# Reading a Nanobody Interface, Edit by Edit

The surface we are concerned with belonged to a helix-turn-helix transcriptional regulator from Chloroflexaceae. The binder, a nanobody, covered a largely polar patch of helices and loops and reached the target's C-terminal tail.

Target: MRSNMYLLMGRKAQRENRRITLRTVADETNISYYTVNAIATERIREYPKDVLAELCTYFQCGVGDLLTLADVPDLPVEGGK

Starting nanobody: QVQLQESGGGLVQAGGSLRLSCAASGSVDGIASMGWYRQAPGKQREFVAISGDVRTLVAGSVKGRFTISRDNAKNTVYLQMNSLEPEDTAVYYCNVKIGIDFYWGQGTQVTVSA

Predicted complex (target, then binder):
């Protein structure tokens, strides 16, 4: 299981024209910095359902965009205006 | 094509309330999320709130004062802003995700006077 959180942070920063750090994610969600960091660095053993739901809402993505199995393809390219 | 129509901005005294609306029209089948961002002069754009399919998220700086809601039948998102403060002064932007595409509104000015 691999975390795409850094990739999603970069994509969100670009589409919103702002900087997004792990601290930003923690401050803008109901998730502690410790937990955000543990997910981003793949040091967490369990992914609480509510934490996943909140991160997917924040990143505007599906669970499969946030978490992938090893050797899966890259995320789809984002579009829009 | 997708069009976003924002409304509800304006001038209000501190302590007052405003309700923003953003209606999406055109090729809007499969809206995944709708949300609000804001940008004050000289600052970066700031997250305010998102309404996803099953969960909403409101930024900590406005939690308890701002409420997001969504009418899926009308493809419209609302931002109820209560207890407004001068620091809430900004251009407010609607953001909509449809499929893999993200769309931004033109923005509506909110000005809160002391």
């Amino acid at each position: 299981m691999r975390s795409n959180m850094y990739l999603l942070m970069g994509r969100k920063a670009q589409r919103e024209n702002r900087r997004i750090t792990l601290r930003t994610v923690a401050d803008e969600t109901n998730i502690s910095y410790y937990t955000v960091n543990a997910i981003a660095t793949e040091r967490i053993r369990e992914y609480p359902k509510d934490v996943l739901a909140e991160l997917c809402t924040y990143f505007q993505c599906g669970v499969g965009d946030l978490l992938t199995l090893a050797d899966v393809p890259d995320l789809p390219v984002e579009g829009g205006k | 094509q997708v069009q976003l129509q924002e409304s509800g901005g304006g001038l209000v005294q501190a302590g007052g309330s405003l309700r923003l609306s953003c209606a999406a029209s055109g090729s809007v089948d499969g809206i995944a999320s709708m949300g609000w961002y804001r940008q004050a002069p000289g600052k970066q754009r700031e997250f305010v709130a998102i309404s996803g399919d099953v969960r909403t998220l409101v930024a900590g700086s406005v939690k308890g004062r701002f409420t997001i809601s969504r009418d899926n039948a009308k493809n419209t998102v609302y931002l109820q802003m209560n207890s407004l403060e001068p620091e809430d002064t900004a251009v407010y932007y609607c953001n909509v995700k449809i499929g893999i595409d993200f769309y931004w509104g033109q923005g509506t000015q909110v000005t809160v006077s002391a």

Every structure and outcome here was a model's prediction, and nothing was measured at the bench. Numbering runs sequentially along each chain, with no antibody scheme, and all edits were in the binder.

At the start, binder residues S33, I50, N95, K97 and F102 surrounded target Q60. The framework's Y37, Q44 and W104 met the target between K12 and R19, while R55 and L57 in CDR2 lay along the target helix bearing E54.

## 1. F102Y

We begin in CDR3, where F102 rested against target R15 and Q60 and shared a backbone hydrogen bond with G79. With tyrosine there, computed binding held about level, and the starting design remained the running best. The ring kept both packing partners and added target E78, while the backbone bond moved to K81. The hydroxyl was apparently tolerated.

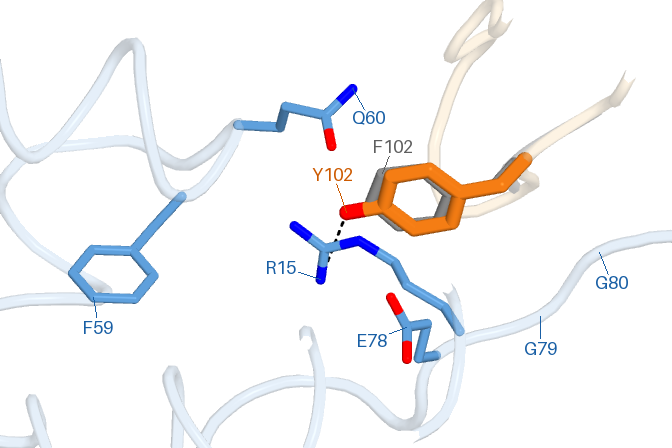
F102Y is shown near target R15, Q60 and E78, with the old side chain gray, the new one orange and the target blue. Here and below, any dashes link polar atoms that lie close in one sampled model; a bond that most other predictions lack is treated as absent in the text.

## 2. I100S

I100 touched the target only through a backbone hydrogen bond with G79. The serine mutant came out ahead in the prediction and became the running best. S100 had no steady contact, although binder F47 gained a backbone hydrogen bond to target E28. Removing an exposed greasy side chain may have helped, but the local contacts did not explain the gain.

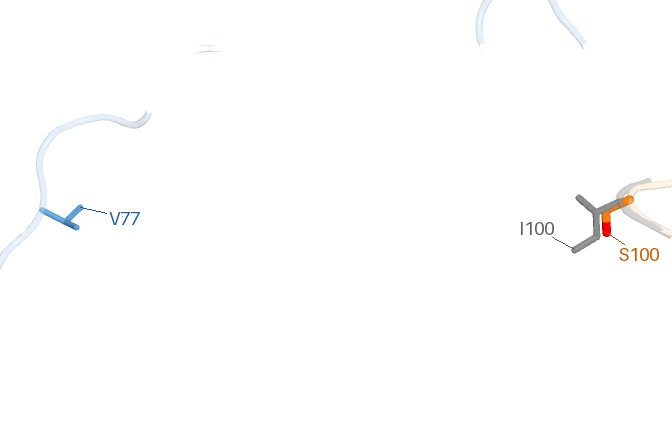
I100S is shown beside target V77.

## 3. F102G

This edit removed the ring that lay against target R15 and Q60. Computed binding went down sharply, and the model could no longer place the nanobody reliably. Glycine presumably left those long side chains uncovered and loosened the loop.

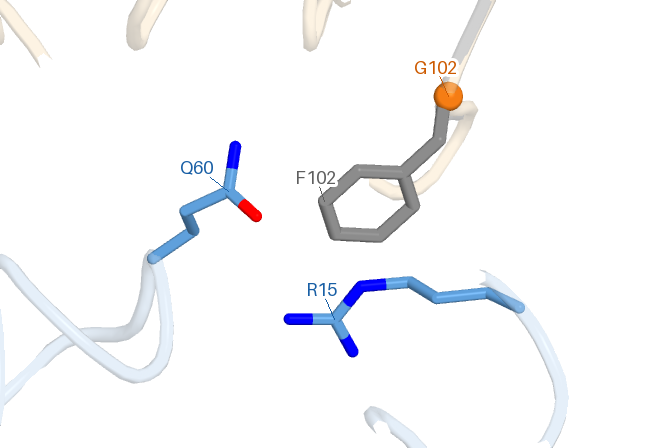
F102G is overlaid on the earlier pose, with target R15 and Q60.

## 4. S33T+L57W+F102Q

S33 had hydrogen-bonded to target Q60, L57 had nestled among target T29, E54 and Y58, and F102 had covered target R15 and Q60. The mutant finished far behind in the prediction, with no dependable binding geometry. Crowding by tryptophan and loss of the phenyl ring were both plausible causes.

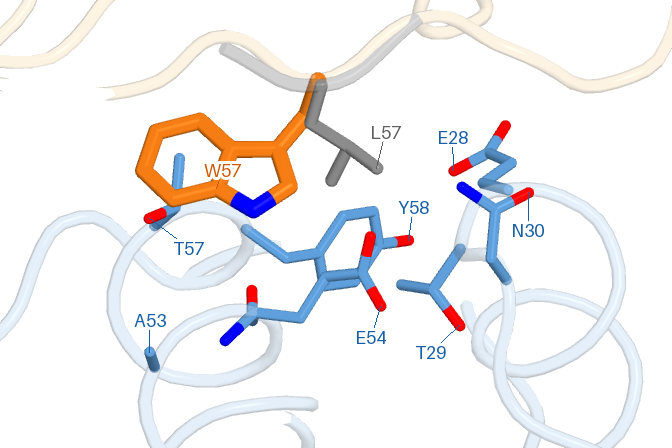
L57W is overlaid on the earlier pose, near target T29, E54 and Y58.

## 5. V54G

V54, in CDR2, had no lasting contact with the target. By the model, the glycine mutant was about as likely to bind, and it was not kept. Glycine also touched nothing steadily, and although binder F47 lost contacts with target E28 and Y58, the valine seemed dispensable.

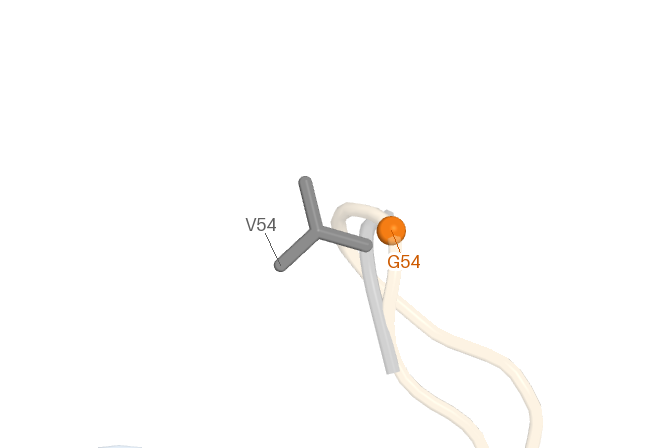
V54G is shown with no target residue close enough to draw.

## 6. F102Q

Here glutamine alone replaced the ring on target R15 and Q60. The mutant was far inferior by the score, and no convincing complex emerged. This edit could therefore have accounted for mutant 4 by itself. A flexible polar chain probably could not supply the flat face that a ring offers to arginine and glutamine.

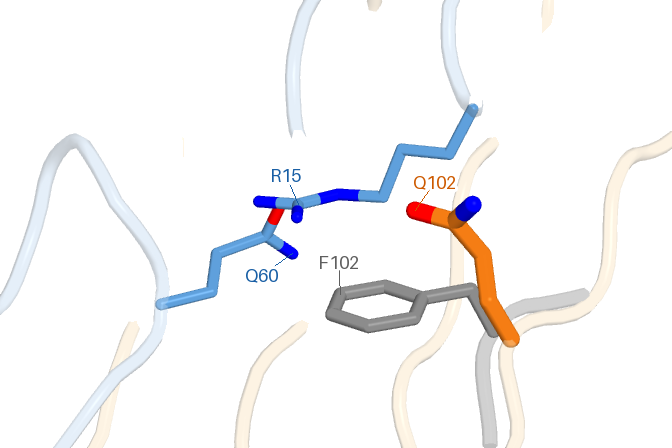
F102Q is overlaid on the earlier pose, beside target R15 and Q60.

## 7. S33V+I50F+N95S

All three old residues met target Q60: S33 and N95 by hydrogen bonds, and I50 by packing that extended to target T57. The model judged this mutant much less likely to bind and left its placement uncertain. Disturbing two polar partners while adding bulk may have spoiled the fit around Q60, though no single edit could be blamed.

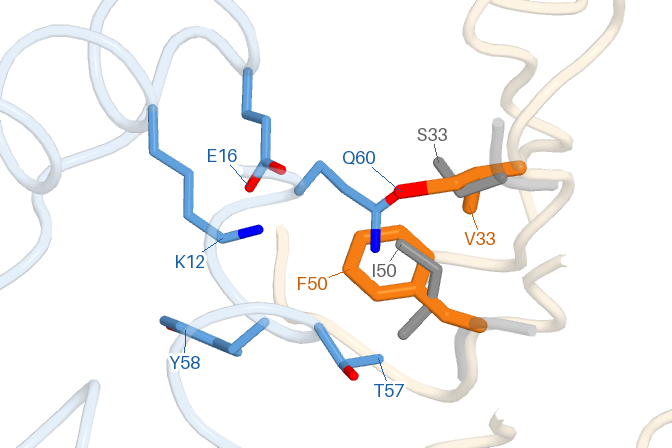
I50F and S33V are shown near target T57, Y58 and Q60.

## 8. S33Q+G52P+A59K

S33 had bonded to target Q60, while G52 and A59 only grazed target T57 and E28, respectively. Computed binding fell steeply, leaving no trustworthy contacts to inspect. Glutamine may have been too long, or proline may have bent CDR2, but the effects could not be separated.

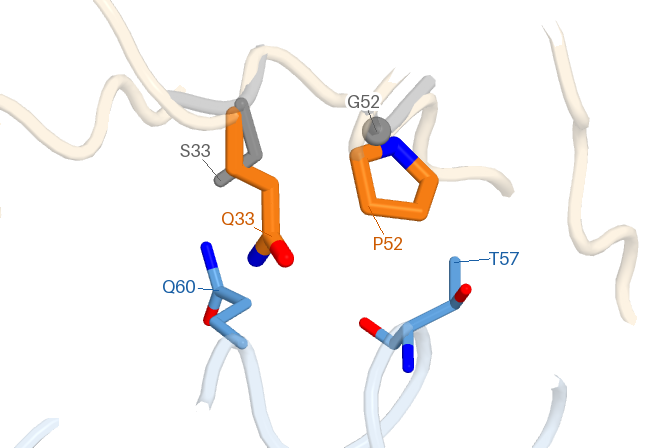
S33Q and G52P are overlaid on the earlier pose, with target T57 and Q60.

## 9. F102Y

Tyrosine again replaced the ring on target R15 and Q60, now alongside S100. The prediction was roughly a tie, so phenylalanine stayed. Y102 kept both contacts, and binder Q44 and A59 gained packing on target R19 and E28. The shared six-membered ring appeared to be what mattered.

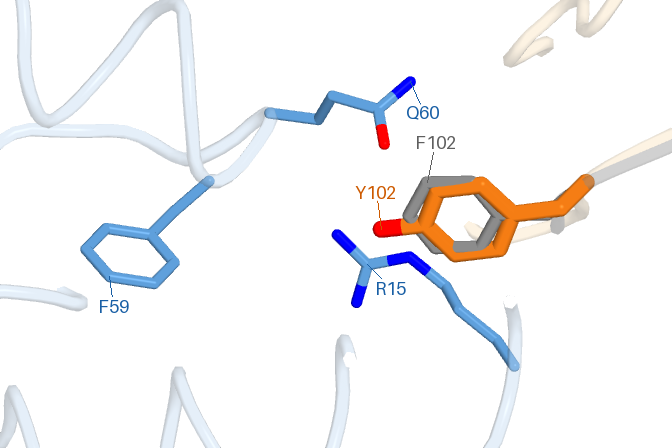
F102Y is shown with target R15, F59 and Q60.

## 10. I50K+R55L+N95S

I50 had leaned on target T57 and Q60, R55 had formed a salt bridge with target D50 and touched A53, and N95 had bonded to target Q60. This mutant came out far behind in the prediction, without a reliable docking. Burying a lysine may have been costly, as may giving up the polar contacts.

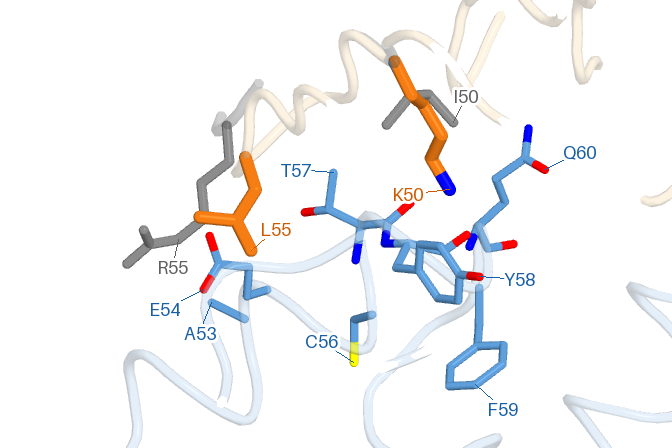
R55L and I50K are overlaid on the earlier pose, near target A53, T57 and Q60.

## 11. S33T+R55Y+L57I

These edits changed the serine on target Q60, the arginine on target D50 and A53, and the leucine among target T29, E54 and Y58. By the score, the mutant was greatly inferior. T33 kept its hydrogen bond, but Y55 and I57 shifted toward target T57, leaving D50 and T29. Binder F47 and I50 also lost contacts, suggesting that the whole face sat less well.

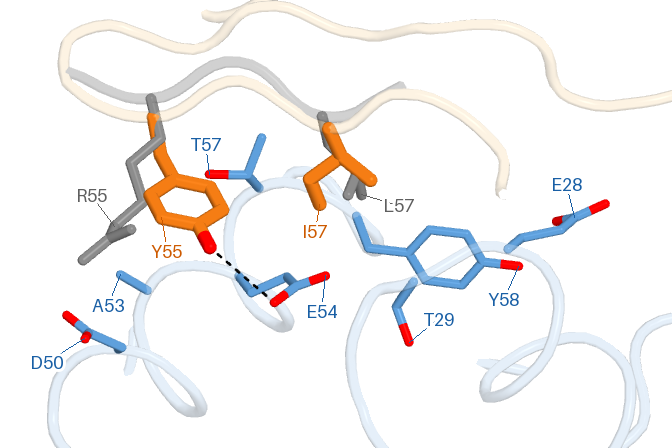
L57I and R55Y are shown with target T29, D50, E54, T57 and Y58.

## 12. I50Q+R55V+F102Y

I50 had touched target T57 and Q60, R55 target D50 and A53, and F102 target R15 and Q60. Computed binding went down. Q50 hydrogen-bonded to target Q60 and the T57 backbone, but binder N95 lost its own bond to Q60, and V55 lay on the helix without a salt bridge. Since F102Y alone had been neutral, suspicion fell on the other two edits.

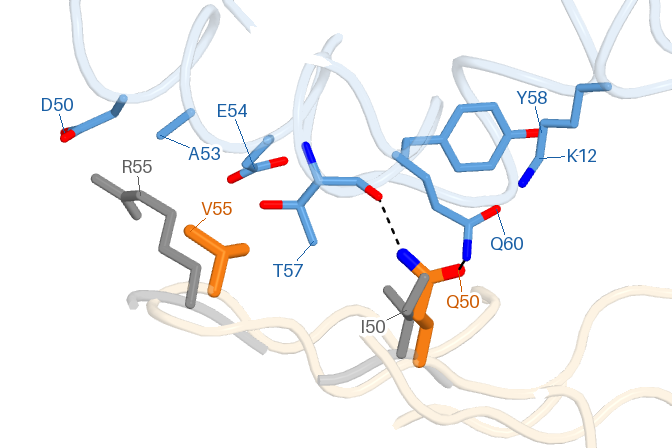
R55V and I50Q are shown with target D50, A53, T57 and Q60.

## 13. K97Y

K97, in CDR3, donated a hydrogen bond to the backbone of target Q60. Tyrosine made binding far less likely, by the model, and no clear arrangement was found. A rigid ring probably could not reach that carbonyl as the slender, charged lysine had.

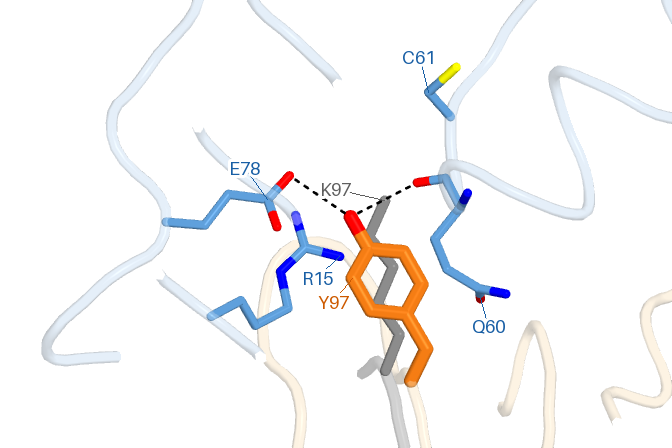
K97Y is shown near target R15, Q60, C61 and E78.

## 14. A32E+G52H+D101N

A32 and D101 had no steady partners in the running best, and G52 only brushed target T57. The mutant was superior by the score, and all three edits were carried forward. H52 settled against target T57 and Q60, while N101 lay on target G79 and G80 and bonded to the G80 backbone. E32 made no steady contact. Filling a gap and engaging the tail were both likely contributors, but neither was isolated here.

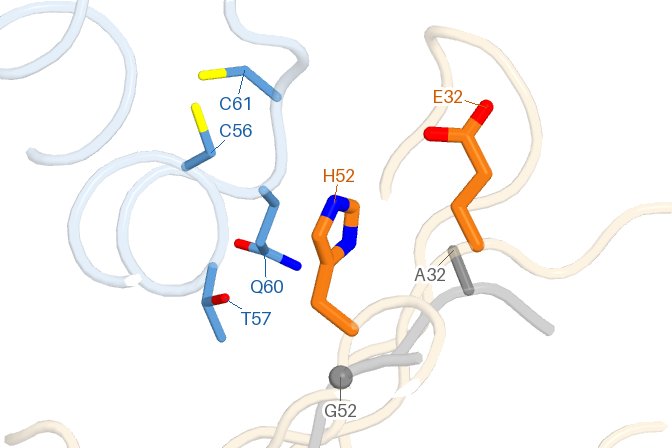
G52H and A32E are shown with target T57, Q60 and C61.

## 15. F102W

By now F102 touched target R15, Q60 and E78, with backbone bonds to G79 and K81. Tryptophan came out behind in the prediction. It kept the packing and hydrogen-bonded to target Q60, but the backbone bonds to the tail vanished, as did the bonds from binder N95 and K97 to Q60. The larger ring seemed to displace its neighbours.

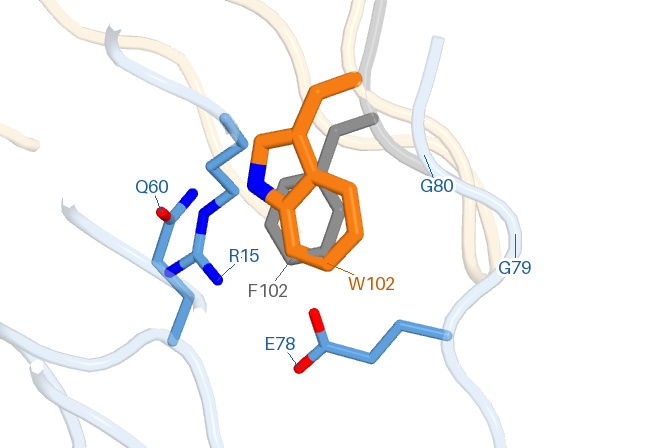
F102W is shown with target R15, Q60, E78 and G79.

## 16. D53L+V54G+T56I

In CDR2, D53 and V54 had no stable target contact, and T56 just skimmed target T57. Computed binding went up, making this mutant the running best. The new residues touched no more than the old, but binder H52 gained packing on target C61. The effect may have been indirect, through the shape of the loop; V54G alone had been neutral in an earlier background.

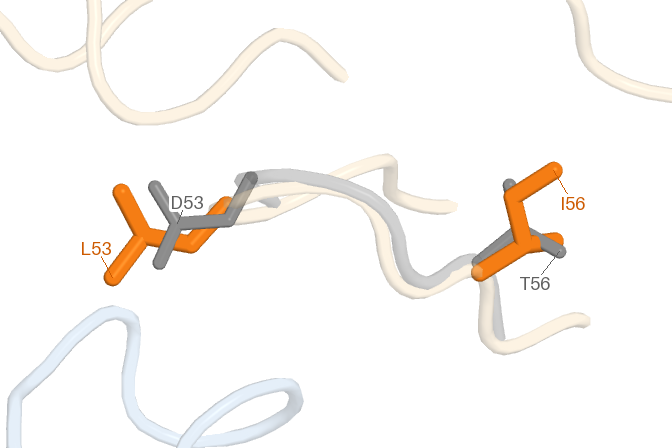
T56I and D53L are shown with no target residue close enough to draw.

## 17. S33H+H52S+L57R

S33 had bonded to target Q60, H52 had spanned target T57, Q60 and C61, and L57 had sat among target T29, E54 and Y58. The model rated the mutant far less likely to bind and could not position it with confidence. Crowding at 33, a gap at 52 or a confined charge at 57 could each have contributed.

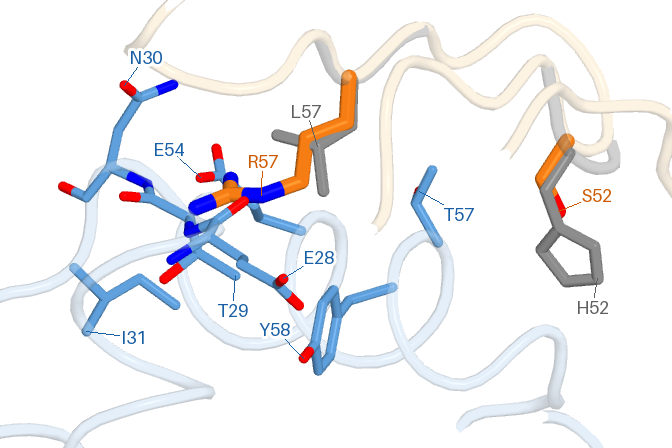
L57R and H52S are overlaid on the earlier pose, near target T29, E54, T57 and Y58.

## 18. N101D

N101 lay against target G79 and G80 and bonded to both backbones. Restoring aspartate left computed binding about unchanged, so asparagine stayed. D101 lost the G80 bond but kept the rest. That bond seemed expendable, hinting that mutant 14 owed more to its other edits.

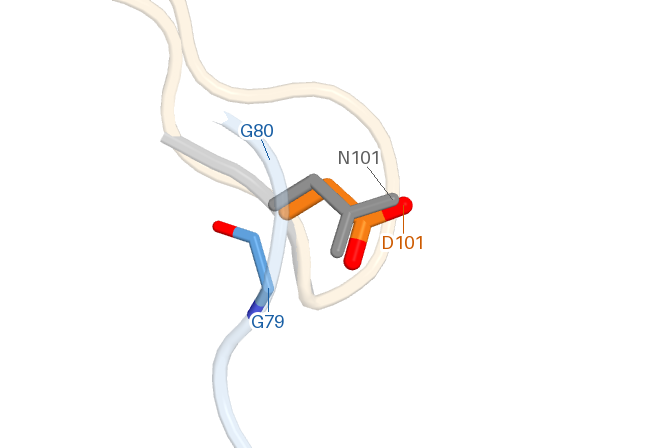
N101D is shown beside target G79 and G80.

## 19. S100T

S100 had come to rest on target P76, with a backbone bond to G79. Threonine finished about even in the prediction and was not adopted. It kept both contacts and added a bond to the backbone of target V77. Either small hydroxyl side chain apparently suited this edge.

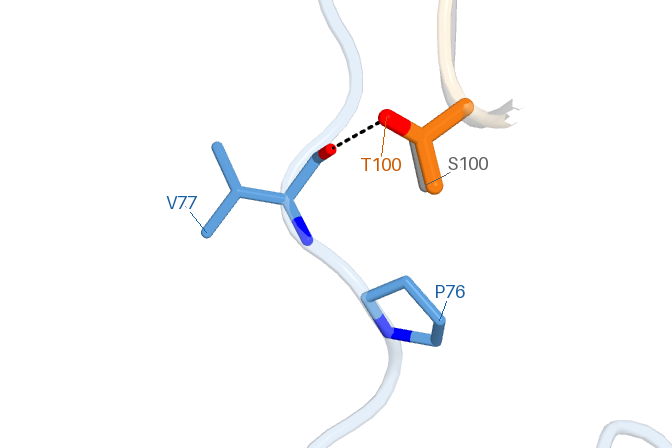
S100T is shown beside target P76 and V77.

## What the predictions favored

The overall best was mutant 16, carrying A32E+G52H+D53L+V54G+T56I+I100S+D101N. It came out far ahead of the start in the prediction, with a confidently modelled interface.

Final nanobody: QVQLQESGGGLVQAGGSLRLSCAASGSVDGIESMGWYRQAPGKQREFVAISHLGRILVAGSVKGRFTISRDNAKNTVYLQMNSLEPEDTAVYYCNVKIGSNFYWGQGTQVTVSA

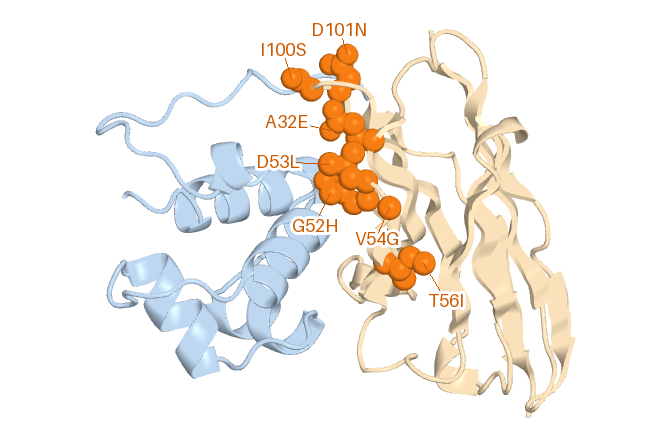
The final complex is shown with the target pale blue, the binder pale orange and the side chains that differ from the start as orange spheres.

So what did this target want? Above all, the predictions favored a close fit around target Q60: hydrogen bonds from binder S33, N95 and K97, aliphatic packing from I50, and a histidine at 52 that also reached target C61. Position 102 needed phenylalanine or tyrosine against target R15 and Q60. Single edits supported the preferences at 97 and 102, while the others rested on combined edits.

Around that centre, the best design kept L57 among target T29, E54 and Y58, along with the untested framework contacts of Y37, Q44, F47 and W104. It also kept R55, although its salt bridge was absent by the end. CDR3 held the target's tail largely through backbone bonds, with serine or threonine suiting position 100, and asparagine or aspartate suiting 101.

The predictions argued against removing or enlarging the ring at 102, putting tyrosine at 97, or replacing several of residues 33, 50, 55, 57 and 95 together. They also gave no reward for a new hydrogen bond to target Q60 when existing ones were lost along the way.